Biochemist: The target is a peptidase M20 dimerisation domain-containing protein from Homalodisca liturata, possibly just one domain of it: MASILSHAPRNPEVPIVAVENFLVELSPDKWYDVGAIVLSDIVRGLTLESFTQMTPVPSAIVAMAQEETPADYLTSAQGFKIPIGSLMASNLHVHPSEWHQAMTGVSRREMILLAARSLVNIYKNSLL

The starting binder is a nanobody, numbered sequentially along its chain: EVQLVESGGGLVQAGGSLRLSCVASGIDHDLDYAAWYRQPPGNERDWVATILRKTITYADSVKGRFTVSRDNAKNTLYLQMNSLEPEDTATYYCWDMREEIWGQGTLVTVSS

In silico complex, binder last:
């Protein structure tokens, strides 16, 4: 979030939207990739989120990424040194941008569009 | 400023051989998690081979004909292509998984 805000003069009357993916372990050895879409409206003091559907990530892929990532790197909240998407794409034999589609039949673009549509309505309701 | 530059492409007769190079600059790591892809004319970019540290895997269509190797001292990934077929005609790209970057590609044309 902070790095997205660094490069241009901001019009504070316009909300800022950012997208970021992360892994979550919902139960032992059950890992999922999730996209968060975050809206920050500084003028109104609002921070709102919507999330994509989850995409399962095999535990073997997570283990590989963890093996290549020192423990102190993970605790710094920087994520894995090798992006999960690259490992997934290699495992599925697809282009790096297509692994969500390959796993679920739904593209990352479609997942993000649905979550963004949700966020628009959440934002409208917060203004009531 | 990380950059990958592929080279070694060209025109070759069916049954011939080429060795592609992918030289990395501006990276602070080895090319130990990387892949080769290729894009045939008018088609999507297809997976060719992957190196994950010590493990190398190949697409079925290139197994036994293509070999991946690397030279860490030169920050270079290689693709040795033997017994080339017209279906191998494509622009070949390397991909670094750590930085998630592509090179600009090198064209391989295999004539029958």
């Amino acid at each position: 979030m902070a790095s997205i805000l660094s490069h241009a003069p901001r019009n504070p009357e316009v909300p800022i939207v950012a997208v970021e993916n992360f892994l979550v372990e919902l139960s032992p050895d059950k890992w999922y990739d999730v996209g968060a879409i975050v809206l920050s409206d500084i003028v109104r003091g609002l921070t709102l989120e919507s999330f994509t559907q989850m995409t399962p990530v095999p535990s073997a892929i997570v283990a590989m990424a963890q093996e290549e990532t020192p423990a102190d790197y993970l605790t710094s909240a920087q994520g894995f040194k090798i992006p999960i998407g690259s490992l997934m794409a290699s495992n599925l034999h697809v282009h790096p941008s297509e692994w969500h589609q390959a796993m679920t039949g739904v593209s990352r673009r479609e997942m993000i569009l649905l979550a963004a549509r949700s966020l628009v309505n959440i934002y409208k309701n917060s203004l009531l | 400023e990380v950059q990958l530059v592929e080279s070694g492409g060209g025109l070759v007769q069916a049954g011939g051989s080429l060795r592609l190079s992918c030289v990395a600059s501006g990276i602070d790591h080895d090319l130990d998690y990387a892949a080769w892809y290729r894009q045939p004319p008018g088609n999507e970019r297809d997976w060719v081979a992957t190196i994950l540290r010590k493990t190398i895997t190949y697409a079925d269509s290139v197994k036994g004909r293509f070999t991946v190797s690397r030279d860490n001292a030169k920050n270079t990934l290689y693709l040795q292509m033997n017994s080339l077929e017209p279906e191998d005609t494509a622009t070949y790209y390397c991909w670094d998984m750590r930085e998630e970057i592509w090179g600009q590609g090198t064209l391989v044309t295999v004539s029958s």

Where do they meet?

Structural biologist: The target's site includes helical residues M64, E67, E68, S86, L87 and S90, and loop stretches K81 to P83 and H93 to P96. The nanobody's CDRs face mostly the helices and the first loop, while its framework meets the second. All structures and binding outcomes here are computed, not measured.

Biochemist: The first candidate mutates the binder from R to K at position 53 and W to E at position 95. What happens?

Structural biologist: Predicted binding is much weaker, with no reliable pose. R53 in CDR2 originally forms a salt bridge with target E68, and W95 in CDR3 rests on target P96. Lysine keeps the charge, but glutamate replaces a ring with an acid, plausibly the greater disruption.

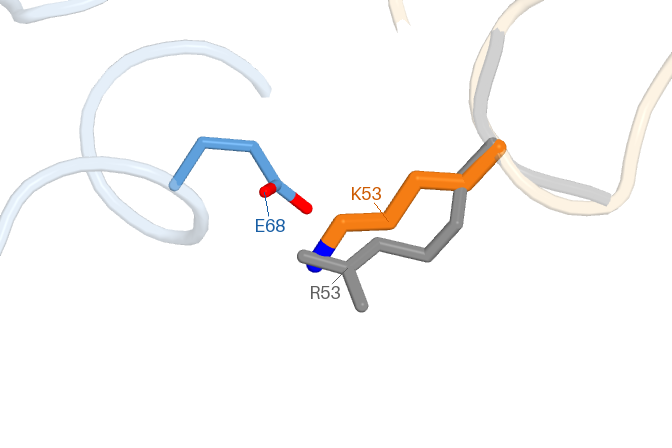
R to K at position 53, laid onto the earlier pose near E68, with the old side chain gray, the new orange and target residues blue. These views use one predicted model apiece and draw its polar contacts as dashes; only those that persist from model to model count as bonds in the text.

Biochemist: What about Y to Q at position 33 with R to K at position 98?

Structural biologist: The modelled interaction gets far weaker, and the pose becomes uncertain. Y33 in CDR1 and R98 in CDR3 both engage the target's E68 and I82 in the starting design. Their mutations cannot be judged separately here.

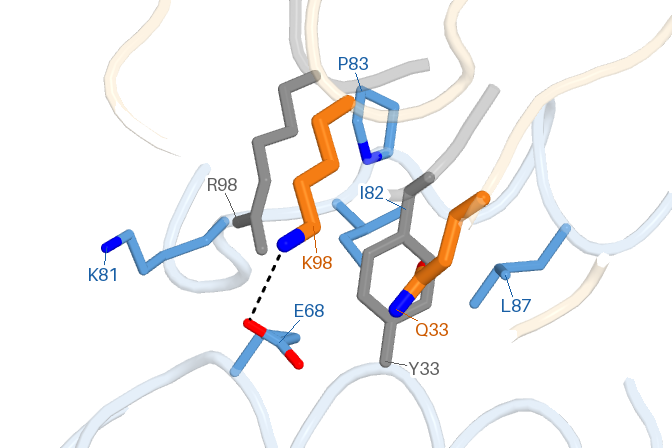
Y to Q at position 33 and R to K at position 98, near target E68, I82 and L87.

Biochemist: And Y to L at position 33 with T to P at position 50?

Structural biologist: This candidate is much less likely to bind, by the model, which cannot place it confidently. Leucine cannot make tyrosine's hydrogen bond to target E68, nor proline threonine's to target S90. Proline may also distort CDR2.

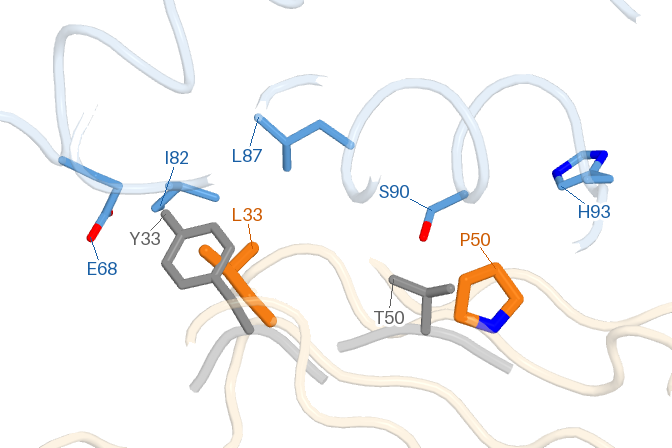
Y to L at position 33 and T to P at position 50, near target E68 and S90.

Biochemist: How about L to F at position 52 and E to W at position 100?

Structural biologist: Predicted binding is sharply reduced, without a dependable pose. L52 in CDR2 normally lies against target M64, and E100 in CDR3 against target P83. Both replacements are bulkier, so crowding is possible.

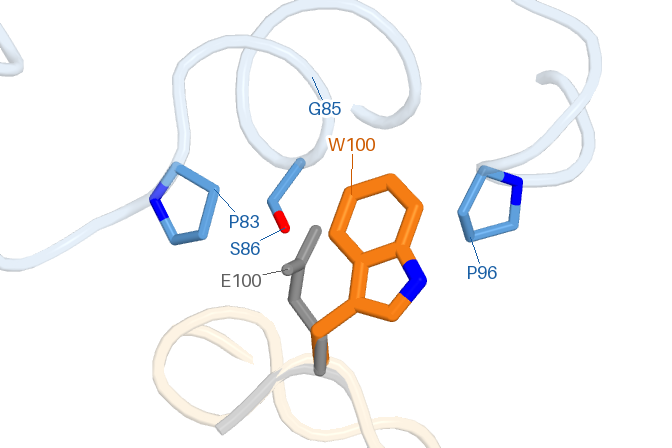
E to W at position 100, near target P83 and S86.

Biochemist: What does L to P at position 52 do alone?

Structural biologist: Predicted binding is essentially unchanged. The contact with target M64 goes, but binder M97 gains target L87 and S90, and binder E100 hydrogen-bonds to target S86, perhaps compensating. The starting design remains the running best.

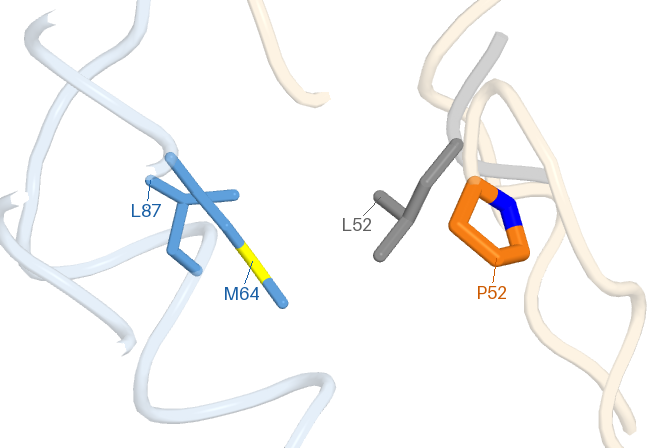
L to P at position 52, near target M64 and L87.

Biochemist: Take W to Y at position 95 with R to T at position 98.

Structural biologist: The modelled interaction gets stronger, making this the running best. Y95 still rests on target P96, and its hydroxyl adds a hydrogen bond to target S86. T98 gives up the E68 salt bridge and only grazes target K81 to P83. Binder M97 gains target I82 and L87, and binder D32 no longer sits near the like-charged E68. Either mutation could be responsible.

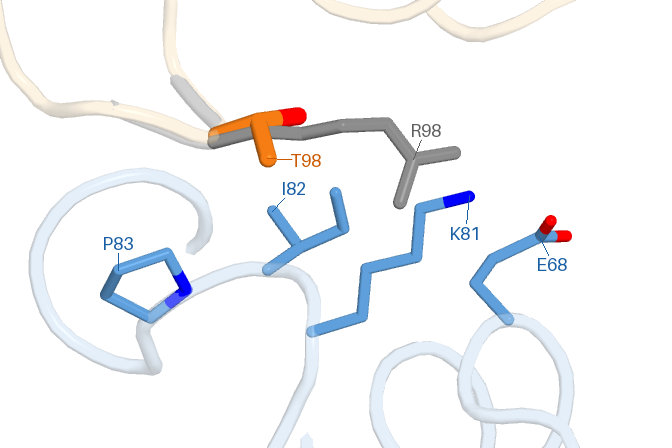
R to T at position 98, near target E68, K81, I82 and P83.

Biochemist: From there, L to I at position 52 and Y to L at position 95?

Structural biologist: It is predicted to bind much worse. I52 touches target E68 instead of M64. L95 scarcely reaches target P96 and cannot bond to S86, while binder M97 loses its backbone hydrogen bond to that serine. Loosening around S86 may be the cost.

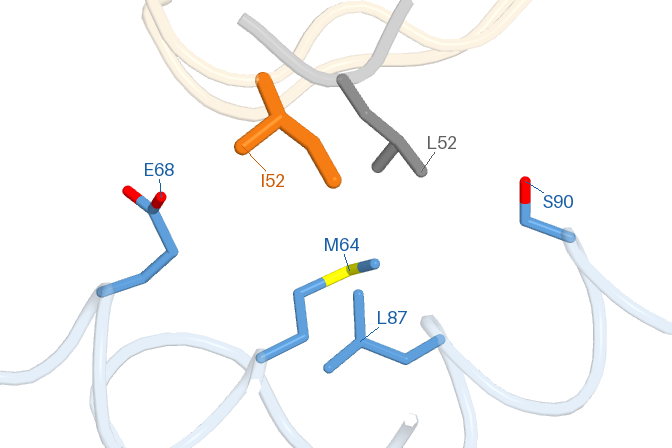
L to I at position 52, near target M64 and E68.

Biochemist: And Y to S at position 33?

Structural biologist: Predicted binding is improved, and serine is carried forward. It keeps contact with target I82 but loses tyrosine's hydrogen bond and packing with E68, while binder L52 now reaches target L87. Removing the ring may let neighbours settle closer, outweighing the lost bond.

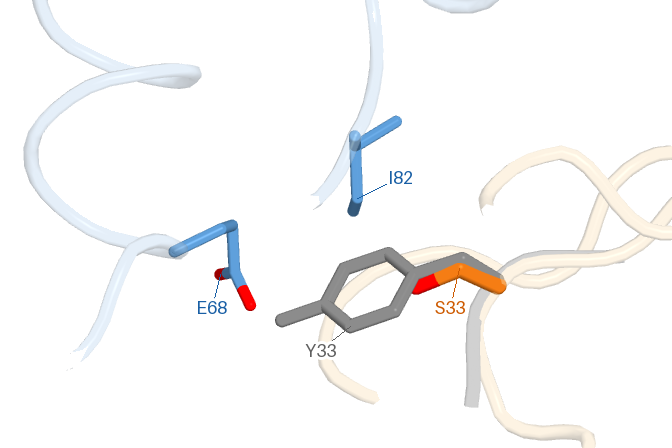
Y to S at position 33, near target E68 and I82.

Biochemist: What comes of D to N at position 28?

Structural biologist: Predicted binding stays about the same, so the running best stands. Neither side chain at this CDR1 position touches the target consistently, which probably explains why the charge matters little.

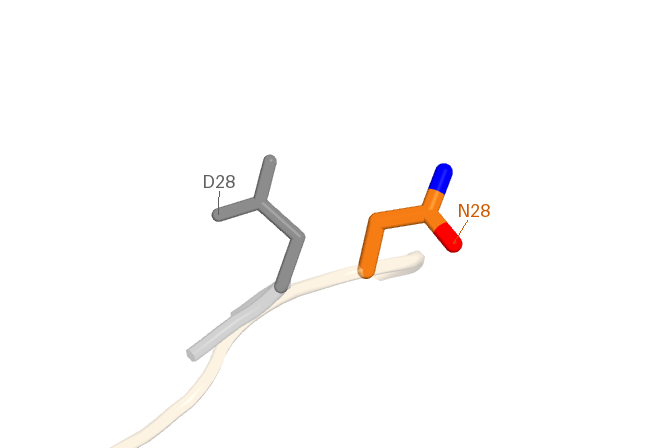
D to N at position 28, with no target residue close enough to draw.

Biochemist: Now S to Y at position 33 with M to W at position 97?

Structural biologist: Predicted binding is far weaker, with no convincing pose. In the running best, M97 fits against target I82, S86 and L87, and S33 also touches I82. Large rings at both positions may overfill that space.

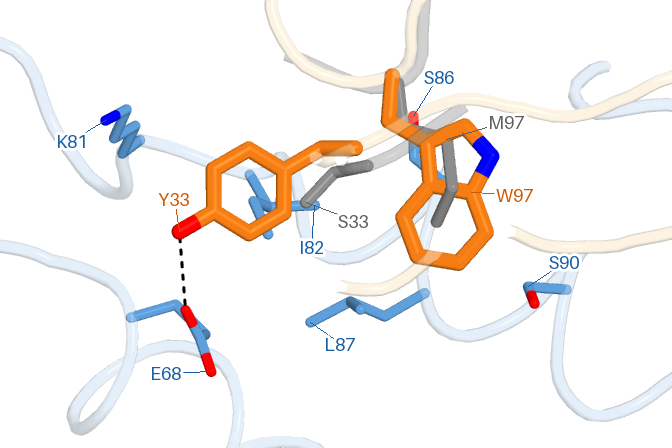
S to Y at position 33 and M to W at position 97, near target I82, S86 and L87.

Biochemist: What of L to Y at position 52 and E to N at position 100?

Structural biologist: By the model, it is much less likely to bind, and its placement is unclear. L52's spot against target M64 and L87 may be too tight for tyrosine, though altering E100 beside target P83 could contribute.

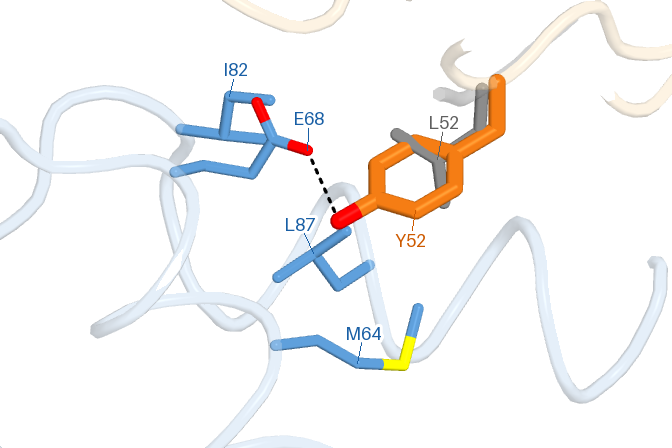
L to Y at position 52, near target M64 and L87.

Biochemist: Consider T to Q at position 50 with T to I at position 98.

Structural biologist: This candidate is predicted to bind better and becomes the running best. The longer Q50 keeps the hydrogen bond to target S90 and also packs against it. I98, like threonine, touches target K81, and may better suit lysine's hydrocarbon stem. Binder R53 gains target M64, while M97 trades I82 and L87 for S90. The mutations' shares are unresolved.

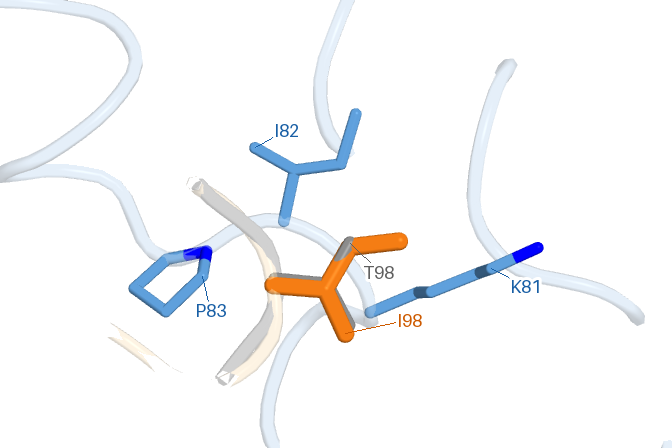
T to I at position 98, near target K81, I82 and P83.

Biochemist: And R to I at position 53 with E to V at position 100?

Structural biologist: The modelled interaction gets much weaker. The pose shifts, and I53 merely touches target E68, losing arginine's salt bridges to E67 and E68 and its contact with M64. V100 still meets target P83, so the lost positive charge is the likelier cause.

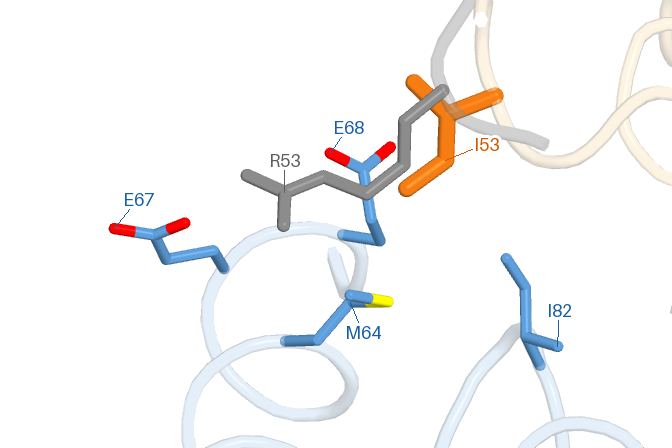
R to I at position 53, near target M64, E67 and E68.

Biochemist: How does Y to V at position 95 fare with I to T at position 98?

Structural biologist: Predicted binding is greatly reduced, and no pose is trustworthy. Threonine beside target K81 is tolerated in earlier candidates, so suspicion falls on valine, which lacks both the ring for target P96 and the hydroxyl for S86.

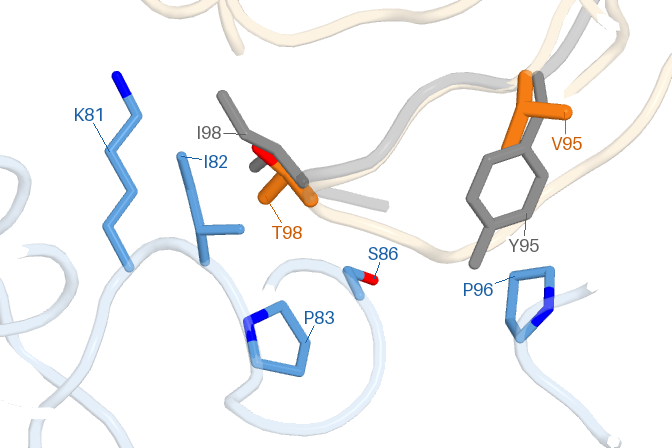
Y to V at position 95 and I to T at position 98, near target K81, S86 and P96.

Biochemist: What about L to W at position 52?

Structural biologist: It is predicted to bind far worse. Tryptophan still touches target M64 and L87, though binder R53 loses M64. The contacts hardly explain so large a drop; the ring may simply fit badly.

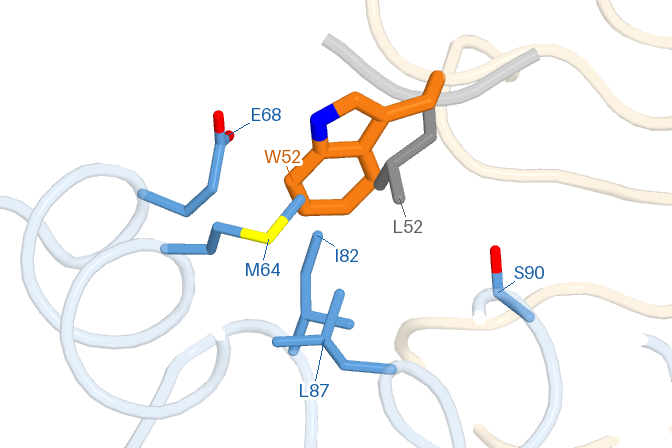
L to W at position 52, near target M64 and L87.

Biochemist: And Q to T at position 50 with I to R at position 98?

Structural biologist: Predicted binding is weaker. T50 still bonds to target S90, and R98 regains the salt bridge with target E68, but it also sits near the positive K81, and binder R53 loses M64. Repulsion may offset that bridge, although the mutations are not isolated.

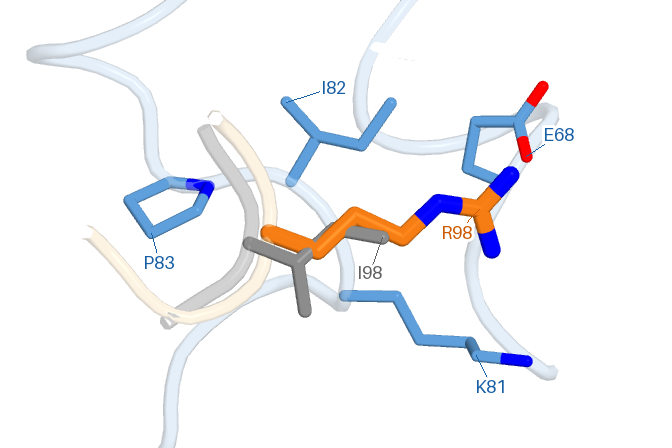
I to R at position 98, near target E68 and K81.

Biochemist: What follows from S to K at position 33 and Y to R at position 95?

Structural biologist: The modelled interaction gets far weaker. Yet K33 gains a salt bridge with target E68, and R95 retains the contacts with target S86 and P96. Binder R53 again loses M64, but the contacts leave the drop largely unexplained. Partly burying new charges might be costly.

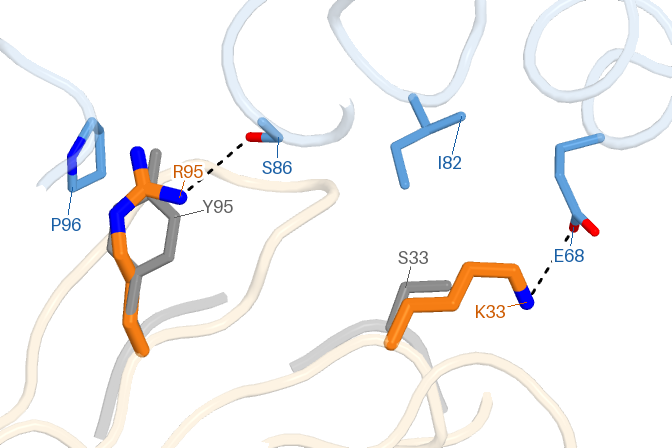
S to K at position 33 and Y to R at position 95, near target E68, S86 and P96.

Biochemist: And L to Q at position 52 with Y to R at position 95?

Structural biologist: Predicted binding is much reduced, with no settled pose. Glutamine would bring a polar group to the target's hydrophobic M64 and L87, and arginine removes the ring over P96. Either could hurt.

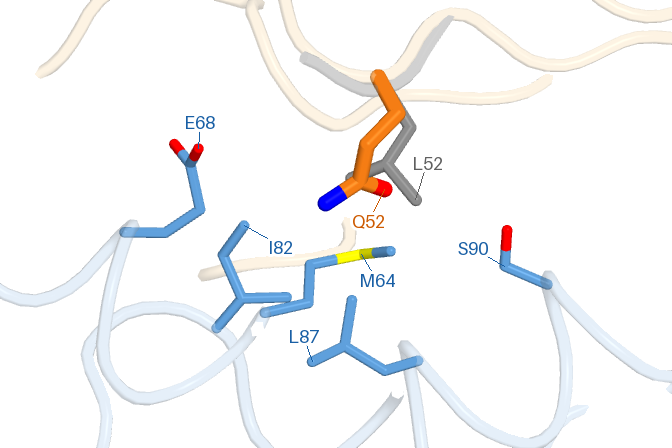
L to Q at position 52, laid onto the earlier pose near target M64 and L87.

Biochemist: Which design is best overall?

Structural biologist: The one carrying S33, Q50, Y95 and I98. It has a confidently modelled interface and is predicted to bind far better than the start: EVQLVESGGGLVQAGGSLRLSCVASGIDHDLDSAAWYRQPPGNERDWVAQILRKTITYADSVKGRFTVSRDNAKNTLYLQMNSLEPEDTATYYCYDMIEEIWGQGTLVTVSS

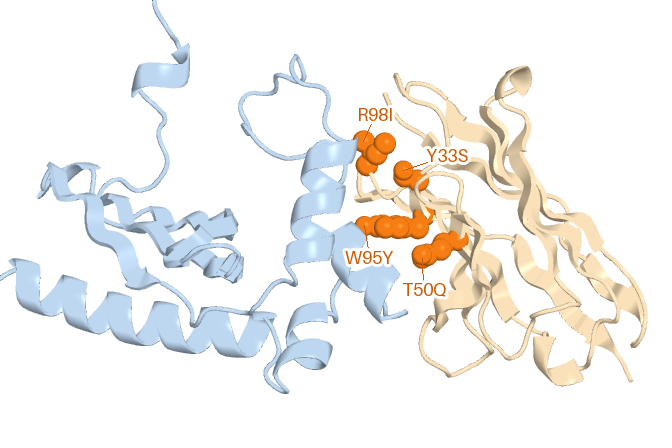
The final complex, with the target pale blue, the binder pale orange and the mutated side chains as orange spheres.

Biochemist: So what does this target want from a binder?

Structural biologist: The predictions favor tyrosine at position 95, spanning target S86 and P96, and arginine at 53 for the acidic E67 and E68. They favor a small residue at 33, leucine at 52 against M64 and L87, and glutamine at 50 beside S90 together with isoleucine at 98 beside K81. Binder M97 holds target S86 and E100 meets P83, while framework Y37, R45, W47 and W102, never varied, cover target H93 to P96.

They disfavor large rings at 52 and, from paired mutations only, nonaromatic residues at 95 and extra bulk at 97. Adding a bond to E68 is no guarantee, since candidates that give one up at 33 or 98 are predicted to bind better.